# Mutating a nanobody against the YcgL domain-containing protein I596_163

The target was the YcgL domain-containing protein I596_163 from Xanthomonadales, possibly a single domain of it: MDCFVYKSVRKNDTYIFLRDEEGFDVLPAPLAEQLGELAFVIALQLSPERKLAREDVNVVMRNLHEQGFHLQLPLPDDSFMMGPS

The starting nanobody, numbered sequentially along the chain like the target, was: EVQLVESGGGLVQPGGSLRLSCAASGRTFNTVLMGWYRQAPGKGRELVAGINLYLGSIGYADSVKGRFTISRDNAKNTLYLQMNSLRPEDTAVYYCAFRKIVYTPSFLGYEEYWGQGTLVTVSS

Computed backbone of the complex, before any changes:
């Protein structure tokens, strides 16, 4: 499965994965507004065997299949930590 | 937007087993964390088991390791907690929770959704 990775110029460490190059039309309007300008990063071939640095490739492929995009936000410091706040 | 409904709680003898279910409805896309939490009388809420979809990992509290197993089905709208070798100290209200990415015209970030809880009582 092909995908195209863009980075938000406005939001730090924020990436959007698309099925089509420059296929920004799939993004919901509120999300596109928050992301602002997008800069192309890389084109990738995704498969169940591919290892990604931050995420499970199967999650990315599922989101691309089901909604047409995958959104990656900065990693929270509190992974698995959901104590009372 | 997202509603979580727990089931499977009840009264069980020490050494017994229960399976908790958490059915999620509504928009569950972009869920990054699914977890079970519990709150015993007079204590704070604590993490029991969690799935971090962002990292692809599963974690357990030390007090339940080897006895509890978190899982979800392939439809990804139901979270389970299999509880074996139950002890009186496992008595608590058990909550499921999801952490999801949320976007609005004025916000992009994480939001947490909680179920109403299901009571587990372990007593002879």
């Amino acid at each position: 499965m092909d995908c195209f990775v863009y980075k938000s110029v406005r939001k730090n460490d924020t990436y959007i994965f698309l099925r089509d190059e420059e296929g920004f039309d799939v993004l919901p309007a509120p999300l596109a507004e928050q992301l602002g300008e997008l800069a192309f990063v890389i084109a990738l071939q995704l498969s169940p065997e591919r290892k990604l640095a931050r995420e499970d490739v199967n999650v990315v492929m599922r989101n691309l299949h089901e909604q047409g995009f995958h959104l990656q936000l900065p990693l929270p410091d509190d992974s698995f930590m959901m104590g009372p706040s | 937007e997202v509603q979580l409904v727990e089931s499977g709680g009840g009264l069980v003898q020490p050494g017994g087993s229960l399976r908790l279910s958490c059915a999620a409805s509504g928009r569950t896309f972009n869920t990054v964390l699914m977890g079970w939490y519990r709150q015993a009388p007079g204590k704070g809420r604590e993490l029991v088991a969690g799935i971090n979809l962002y990292l692809g990992s599963i974690g357990y509290a030390d007090s339940v390791k080897g006895r509890f197993t978190i899982s979800r089905d392939n439809a990804k709208n139901t979270l389970y907690l299999q509880m074996n070798s139950l002890r009186p100290e496992d008595t608590a209200v058990y909550y499921c929770a999801f952490r999801k990415i949320v976007y609005t015209p004025s916000f992009l970030g994480y939001e947490e959704y909680w179920g109403q809880g299901t009571l587990v009582t372990v007593s002879s």

All structures and binding effects described here are predictions from a model, not experimental observations.

Step 1. The nanobody mutations I51L, I58V and Y103R were together strongly disfavored by the calculation, and the starting design remained the baseline. The variant could not be placed reliably on the target. In CDR2, I51 and I58 had only grazed target F80, whereas Y103 in CDR3 had packed against target P28 and L31. Replacing an aromatic ring with a charged side chain on that nonpolar patch was a plausible cause, though it was not tested alone.

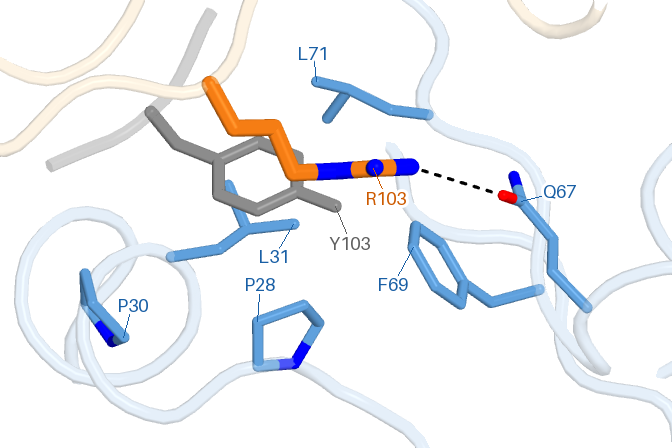
Y103R near target P28, P30 and L31, with the old side chain in gray, the new one in orange and target residues in blue. Only one of the repeated predictions is pictured each time, with dashes for its possible hydrogen bonds; only those that persist from model to model count as bonds in the text.

Step 2. With G50L in CDR2 and I101F in CDR3, the modelled interface deteriorated sharply, and no dependable complex emerged. In the baseline, G50 lay at the edge of target F80 and I101 rested on target L73. Both mutations added bulk, so crowding at either site may have been responsible.

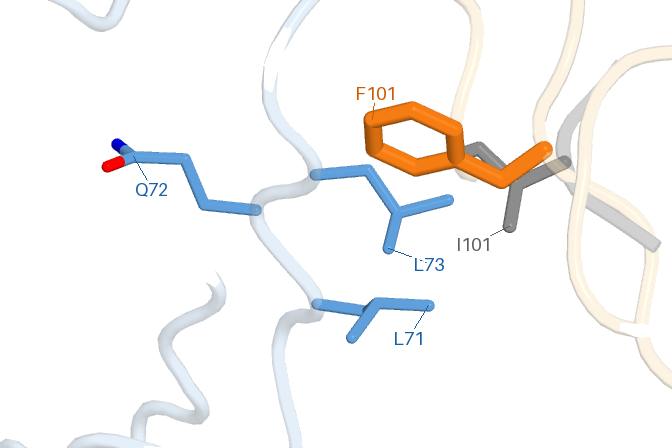
I101F beside target L71, Q72 and L73.

Step 3. Combining Y54F, I58D and T104I was predicted to weaken binding greatly. Nanobody Y54 in CDR2 had packed on target E55, I58 had brushed target F80, and T104 in CDR3 had lightly touched target P30 and Q34. An aspartate near the F80 ring could have been unwelcome, but the variant's position was too uncertain to show what went wrong.

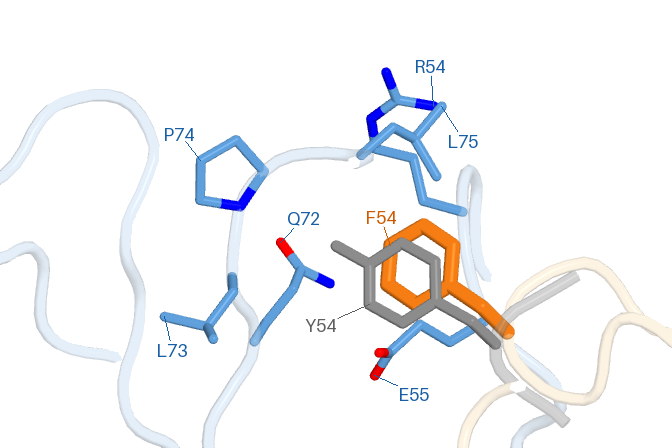
Y54F with target R54, E55 and L75.

Step 4. A variant carrying L53Y, Y54S and T104I was less likely to bind, by the model. Nanobody L53 in CDR2 had made only glancing contact with target V59, and serine removed the ring that Y54 had laid on target E55. With no trustworthy structure, the contacts could not explain the loss. T104I had now appeared in two rejected variants, always with other mutations.

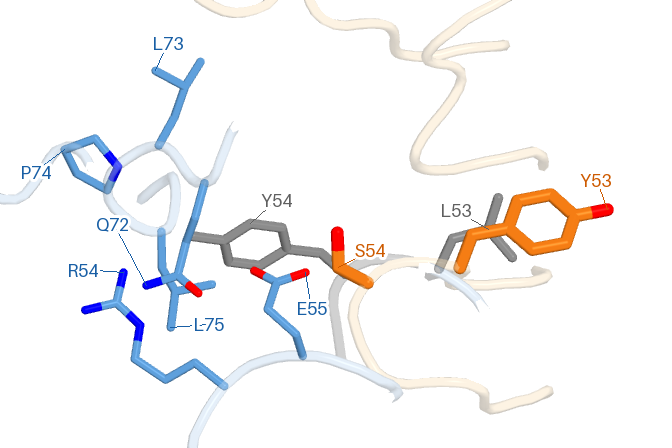
Y54S and L53Y near target R54, E55 and L75.

Step 5. The set I58T, P105K and G109R was predicted to be harmful, and the binding arrangement became uncertain. In CDR3, P105 had packed on target P30 while its backbone hydrogen-bonded to target Q34, and G109 had just reached target L73. Arginine at 109 may have suited that nonpolar neighbor poorly. The nanobody's I58 had also been replaced in three rejected variants, although its slight contact with target F80 offered little explanation.

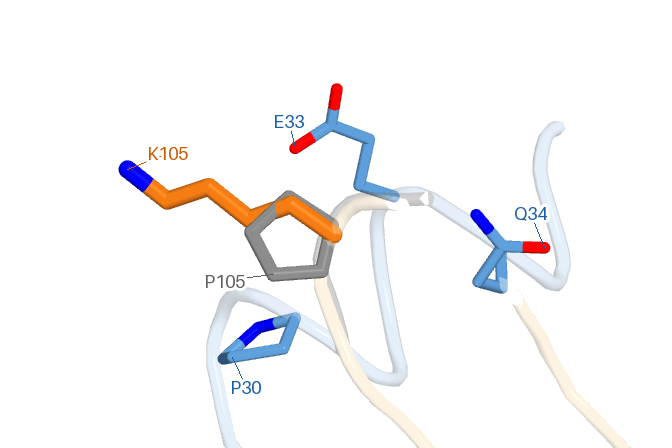
P105K next to target P30, E33 and Q34.

Step 6. Y54L, Y103R and E112S made the nanobody far less likely to bind, by the model, which found no convincing placement for it. The original residues had all packed against the target: Y54 on E55, Y103 on P28 and L31, and E112 in CDR3 on M82. This second large loss involving Y103R added to the suspicion that the ring mattered.

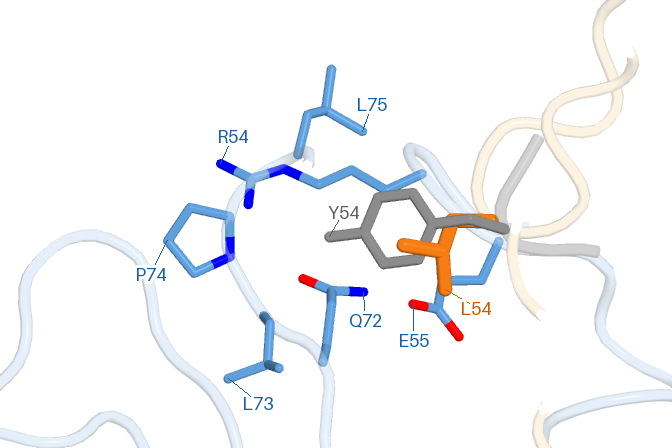
Y54L alongside target R54, E55 and L75.

Step 7. F29L, N30Y and F107L were disfavored by the calculation. In CDR1, F29 had leaned on target E66 and N30 had hydrogen-bonded to target Q67, while F107 in CDR3 had scarcely met target Q34. Tyrosine probably could not reproduce the geometry of the short asparagine amide, but the model gave no reliable complex in which to check this.

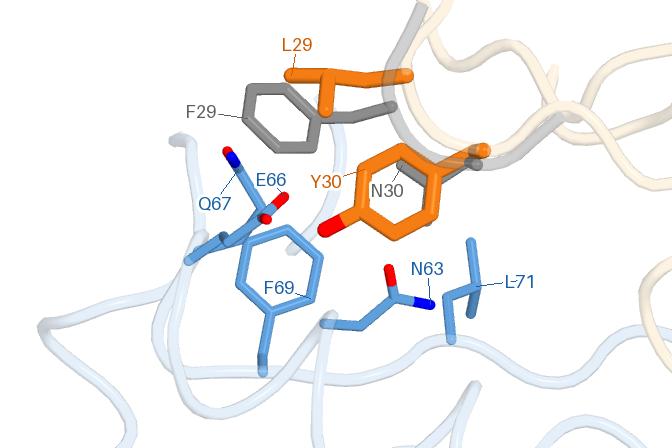
N30Y and F29L near target N63, E66 and Q67.

Step 8. After N30S, L53K and S57F, the modelled interface deteriorated and the pose was again unresolved. Serine may have been too short to keep the bond from nanobody N30 to target Q67. In CDR2, lysine brought a charge near target V59, and phenylalanine greatly enlarged a residue that had packed on target F80. Any of these could have contributed.

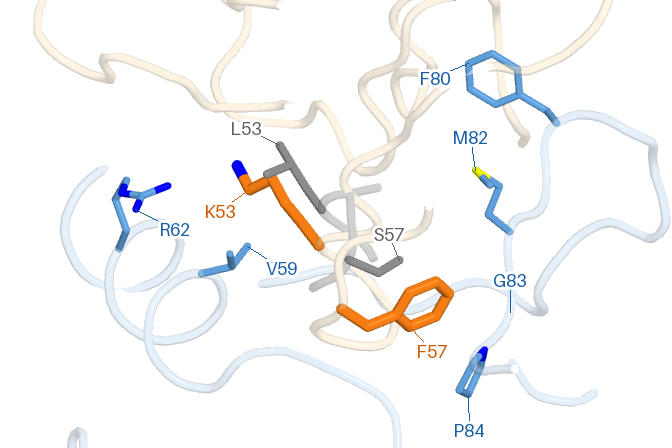
L53K and S57F with target V59, R62, F80 and M82.

Step 9. The CDR3 pair R99I and I101P was predicted to weaken binding. Nanobody R99 had formed a salt bridge with target D78 and packed on target M82, and I101 had covered target L73. Isoleucine cannot form that salt bridge, and proline restricts the backbone. The new contacts could not be established, so both explanations remained inferences.

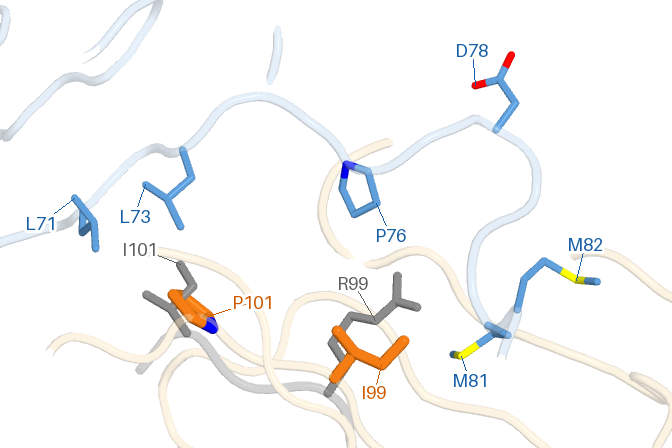
R99I and I101P among target L73, D78 and M82.

Step 10. S57K and F98Y were favored by the calculation, and both entered the baseline. The direct contacts did little to explain the gain. In CDR2, K57 only skimmed target F80, on which the serine had packed. In CDR3, Y98 just reached target M82, where the phenylalanine had lacked a consistent partner. Elsewhere, nanobody Y54 gained a hydrogen bond to target N63, suggesting that a small adjustment of CDR2 might have helped.

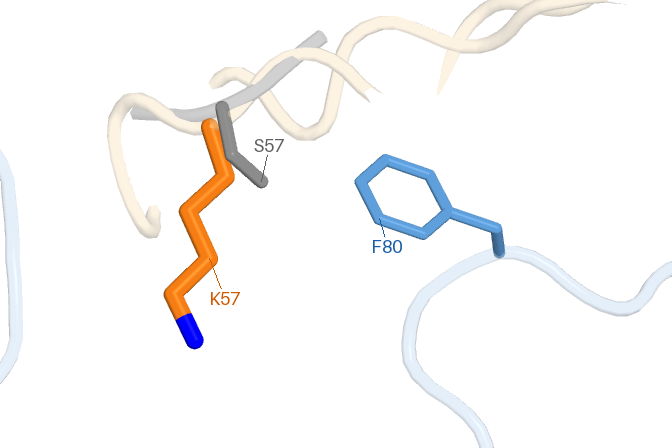
S57K beside target F80.

Step 11. Y54N, P105R and G109W together were predicted to be harmless but no more than that, so the baseline stayed. Nanobody N54 kept the packing on target E55 and a backbone-to-backbone hydrogen bond with target D56, but lost the tyrosine's contacts with target V59, H70 and N63. R105 preserved the proline's contacts with target P30 and Q34 and added a salt bridge to target E33. W109 packed on target L73 and P74, which glycine had no side chain to cover. The gains in CDR3 may have offset the losses in CDR2.

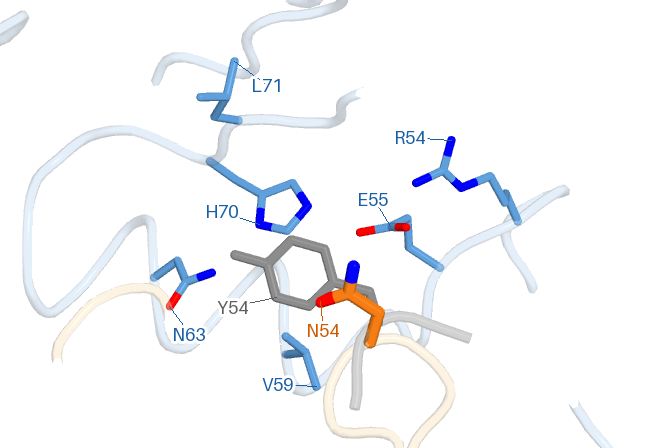
Y54N with target E55, V59, N63 and H70.

Step 12. With L33A, Y54N and P105R, the modelled interface improved, and all three were carried forward. The nanobody shifted on the target. In CDR1, A33 packed on target F80 and M81, where the leucine had met F80 and M82. N54 gave up the tyrosine's network and only brushed target R54, E55 and L75. R105 again paired with target E33 and kept its backbone bond to Q34.

The shift let nanobody K57 pack on target M82 and hydrogen-bond to its backbone, and brought nanobody A97 onto target F80. Nanobody Y37 lost its packing on M82, and N52 lost its packing on F80. The smaller alanine may have made room for this stretch of the target to settle differently, but the comparison with step 11 did not isolate it, because that variant also carried G109W.

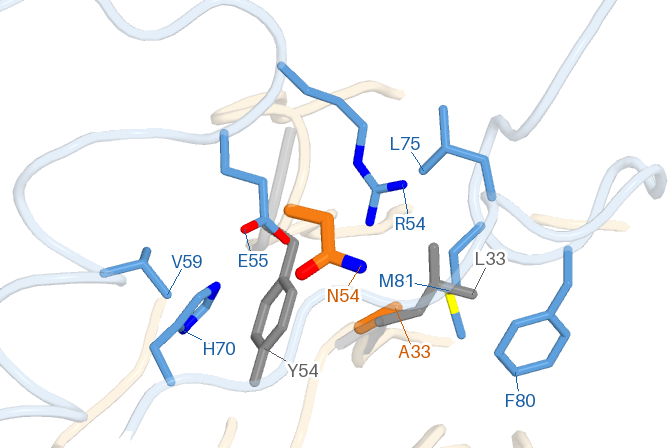
Y54N and L33A with target R54, E55, L75, F80 and M81.

Step 13. K57V and A97L were predicted to be very harmful. Nanobody V57 packed on target F80 but lost both of the lysine's contacts with target M82. In CDR3, L97 found no steady partner, whereas alanine had sat against F80. Nanobody N52 gained packing on target M81, but framework Y37 lost its packing and backbone hydrogen bond there, and E112 lost F80. The larger leucine may have displaced this target segment just as valine removed a polar anchor.

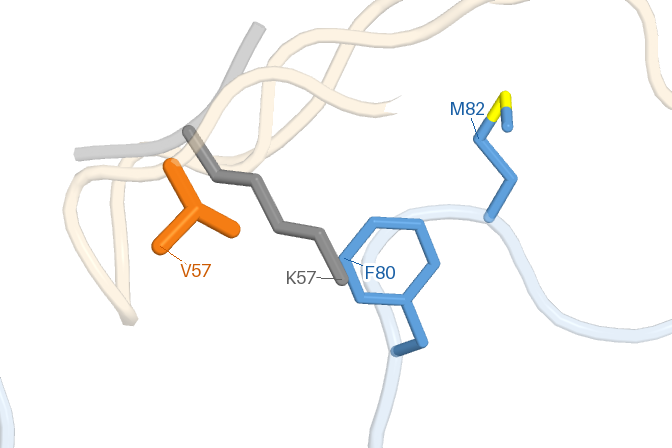
K57V near target F80 and M82.

Step 14. The calculation strongly disfavored N30K, G35V and Y103R, and could not settle on a complex. In the baseline, nanobody N30 bonded to target Q67, G35 in CDR1 lay close to target M81, and Y103 covered target P28 and L31. Valine may have crowded M81. This was also the third rejected variant to replace N30 and the third large loss to include Y103R, a consistent pattern even though neither was isolated.

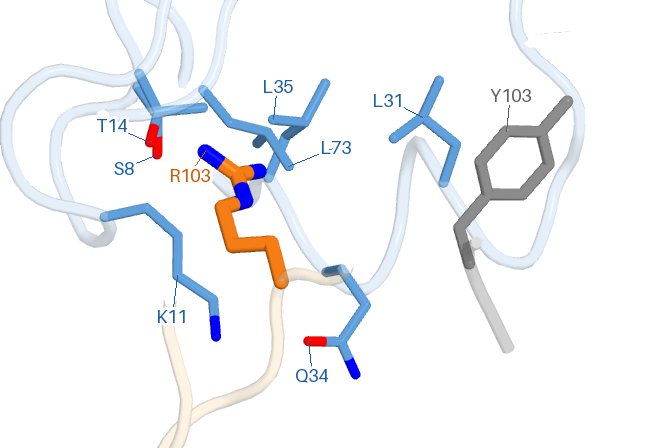
Y103R, with the variant laid onto the earlier design's pose, near target K11, L31, Q34 and L35.

Step 15. F29S, N52Y and G56Y left the nanobody less likely to bind, by the model, despite several new contacts. In CDR2, Y52 packed on target M81 and bonded to its backbone, where asparagine had barely reached. Y56 packed on target D56 and V59, where glycine had been idle, and nanobody N54 gained hydrogen bonds to target E55 and D56. However, S29 lost the phenylalanine's faint contact with target Q67. Nanobody N30 also lost its bond to Q67, L55 its packing on target L75, and K57 its bond to the M82 backbone. The new rings may have made their contacts at the expense of more useful ones.

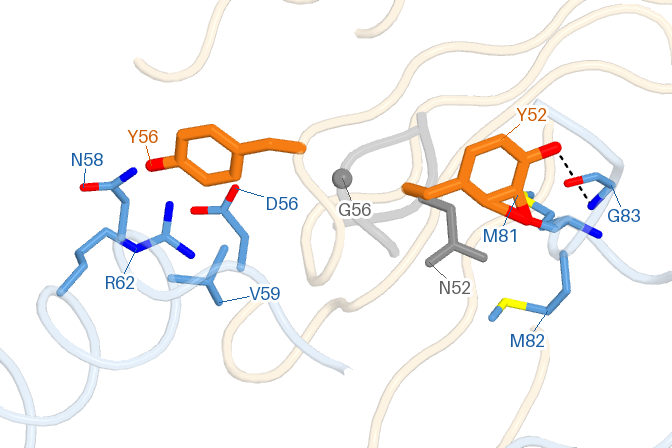
N52Y and G56Y with target D56, V59, M81 and M82.

Step 16. T31I, L53Y and G109W were predicted to strengthen binding, and the baseline took up all three. Position 31 in CDR1 had no steady target contact before or after. Nanobody Y53 turned a marginal contact with target V59 into packing, W109 covered target L73 and P74, and neighboring Y110 gained a hydrogen bond to the L73 backbone. Better coverage of nonpolar surface was the likeliest explanation. L53Y and G109W had earlier appeared in a rejected and a neutral variant, respectively, so any benefit may have depended on the accompanying residues.

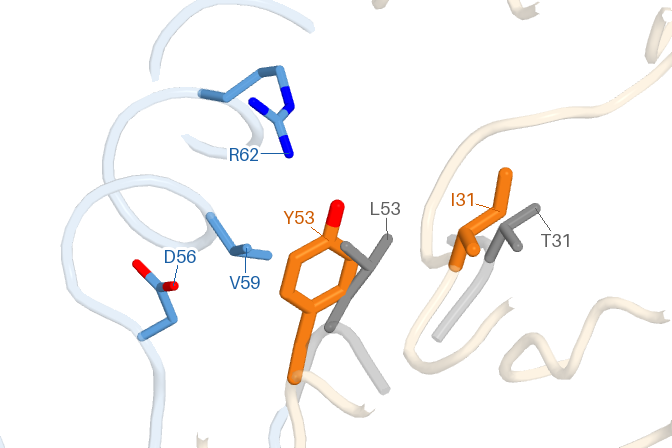
L53Y and T31I with target D56, V59 and R62.

The step 16 design was the best overall. It carried T31I, L33A, L53Y, Y54N, S57K, F98Y, P105R and G109W, had a confidently modelled interface, and was predicted to bind far better than the start.

Its sequence was: EVQLVESGGGLVQPGGSLRLSCAASGRTFNIVAMGWYRQAPGKGRELVAGINYNLGKIGYADSVKGRFTISRDNAKNTLYLQMNSLRPEDTAVYYCAYRKIVYTRSFLWYEEYWGQGTLVTVSS

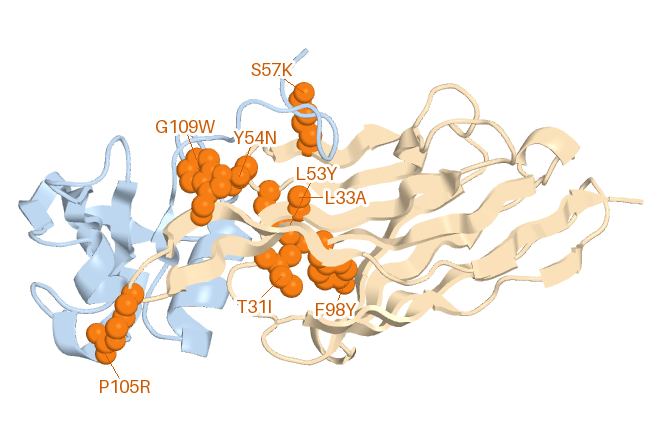
The whole final complex, with the target in pale blue, the nanobody in pale orange and side chains that differ from the start as orange spheres.

Against this target, the predictions favored a CDR3 that covered nonpolar surface with hydrophobic and aromatic side chains. Nanobody I101, L108, W109 and Y110 gathered around target L73, while Y103 lay on target P28 and L31. Two nanobody arginines supplied matching charges, R99 for target D78 and R105 for target E33. Nanobody N30 offered a short amide to target Q67, and Y53 and L55 covered target V59 and L75.

Around target F80, M81 and M82, the predictions favored room and backbone hydrogen bonds. The nanobody had small residues at 33, 35, 50 and 97, rings at framework Y37 and W114 against F80, and bonds from Y37, N52 and K57 to the target backbone. Although no mutation was tested alone, the results argued against enlarging those small residues, placing arginine at 103, or giving up N30, R99 or K57. Extra contacts appeared worthwhile when the existing anchors survived them.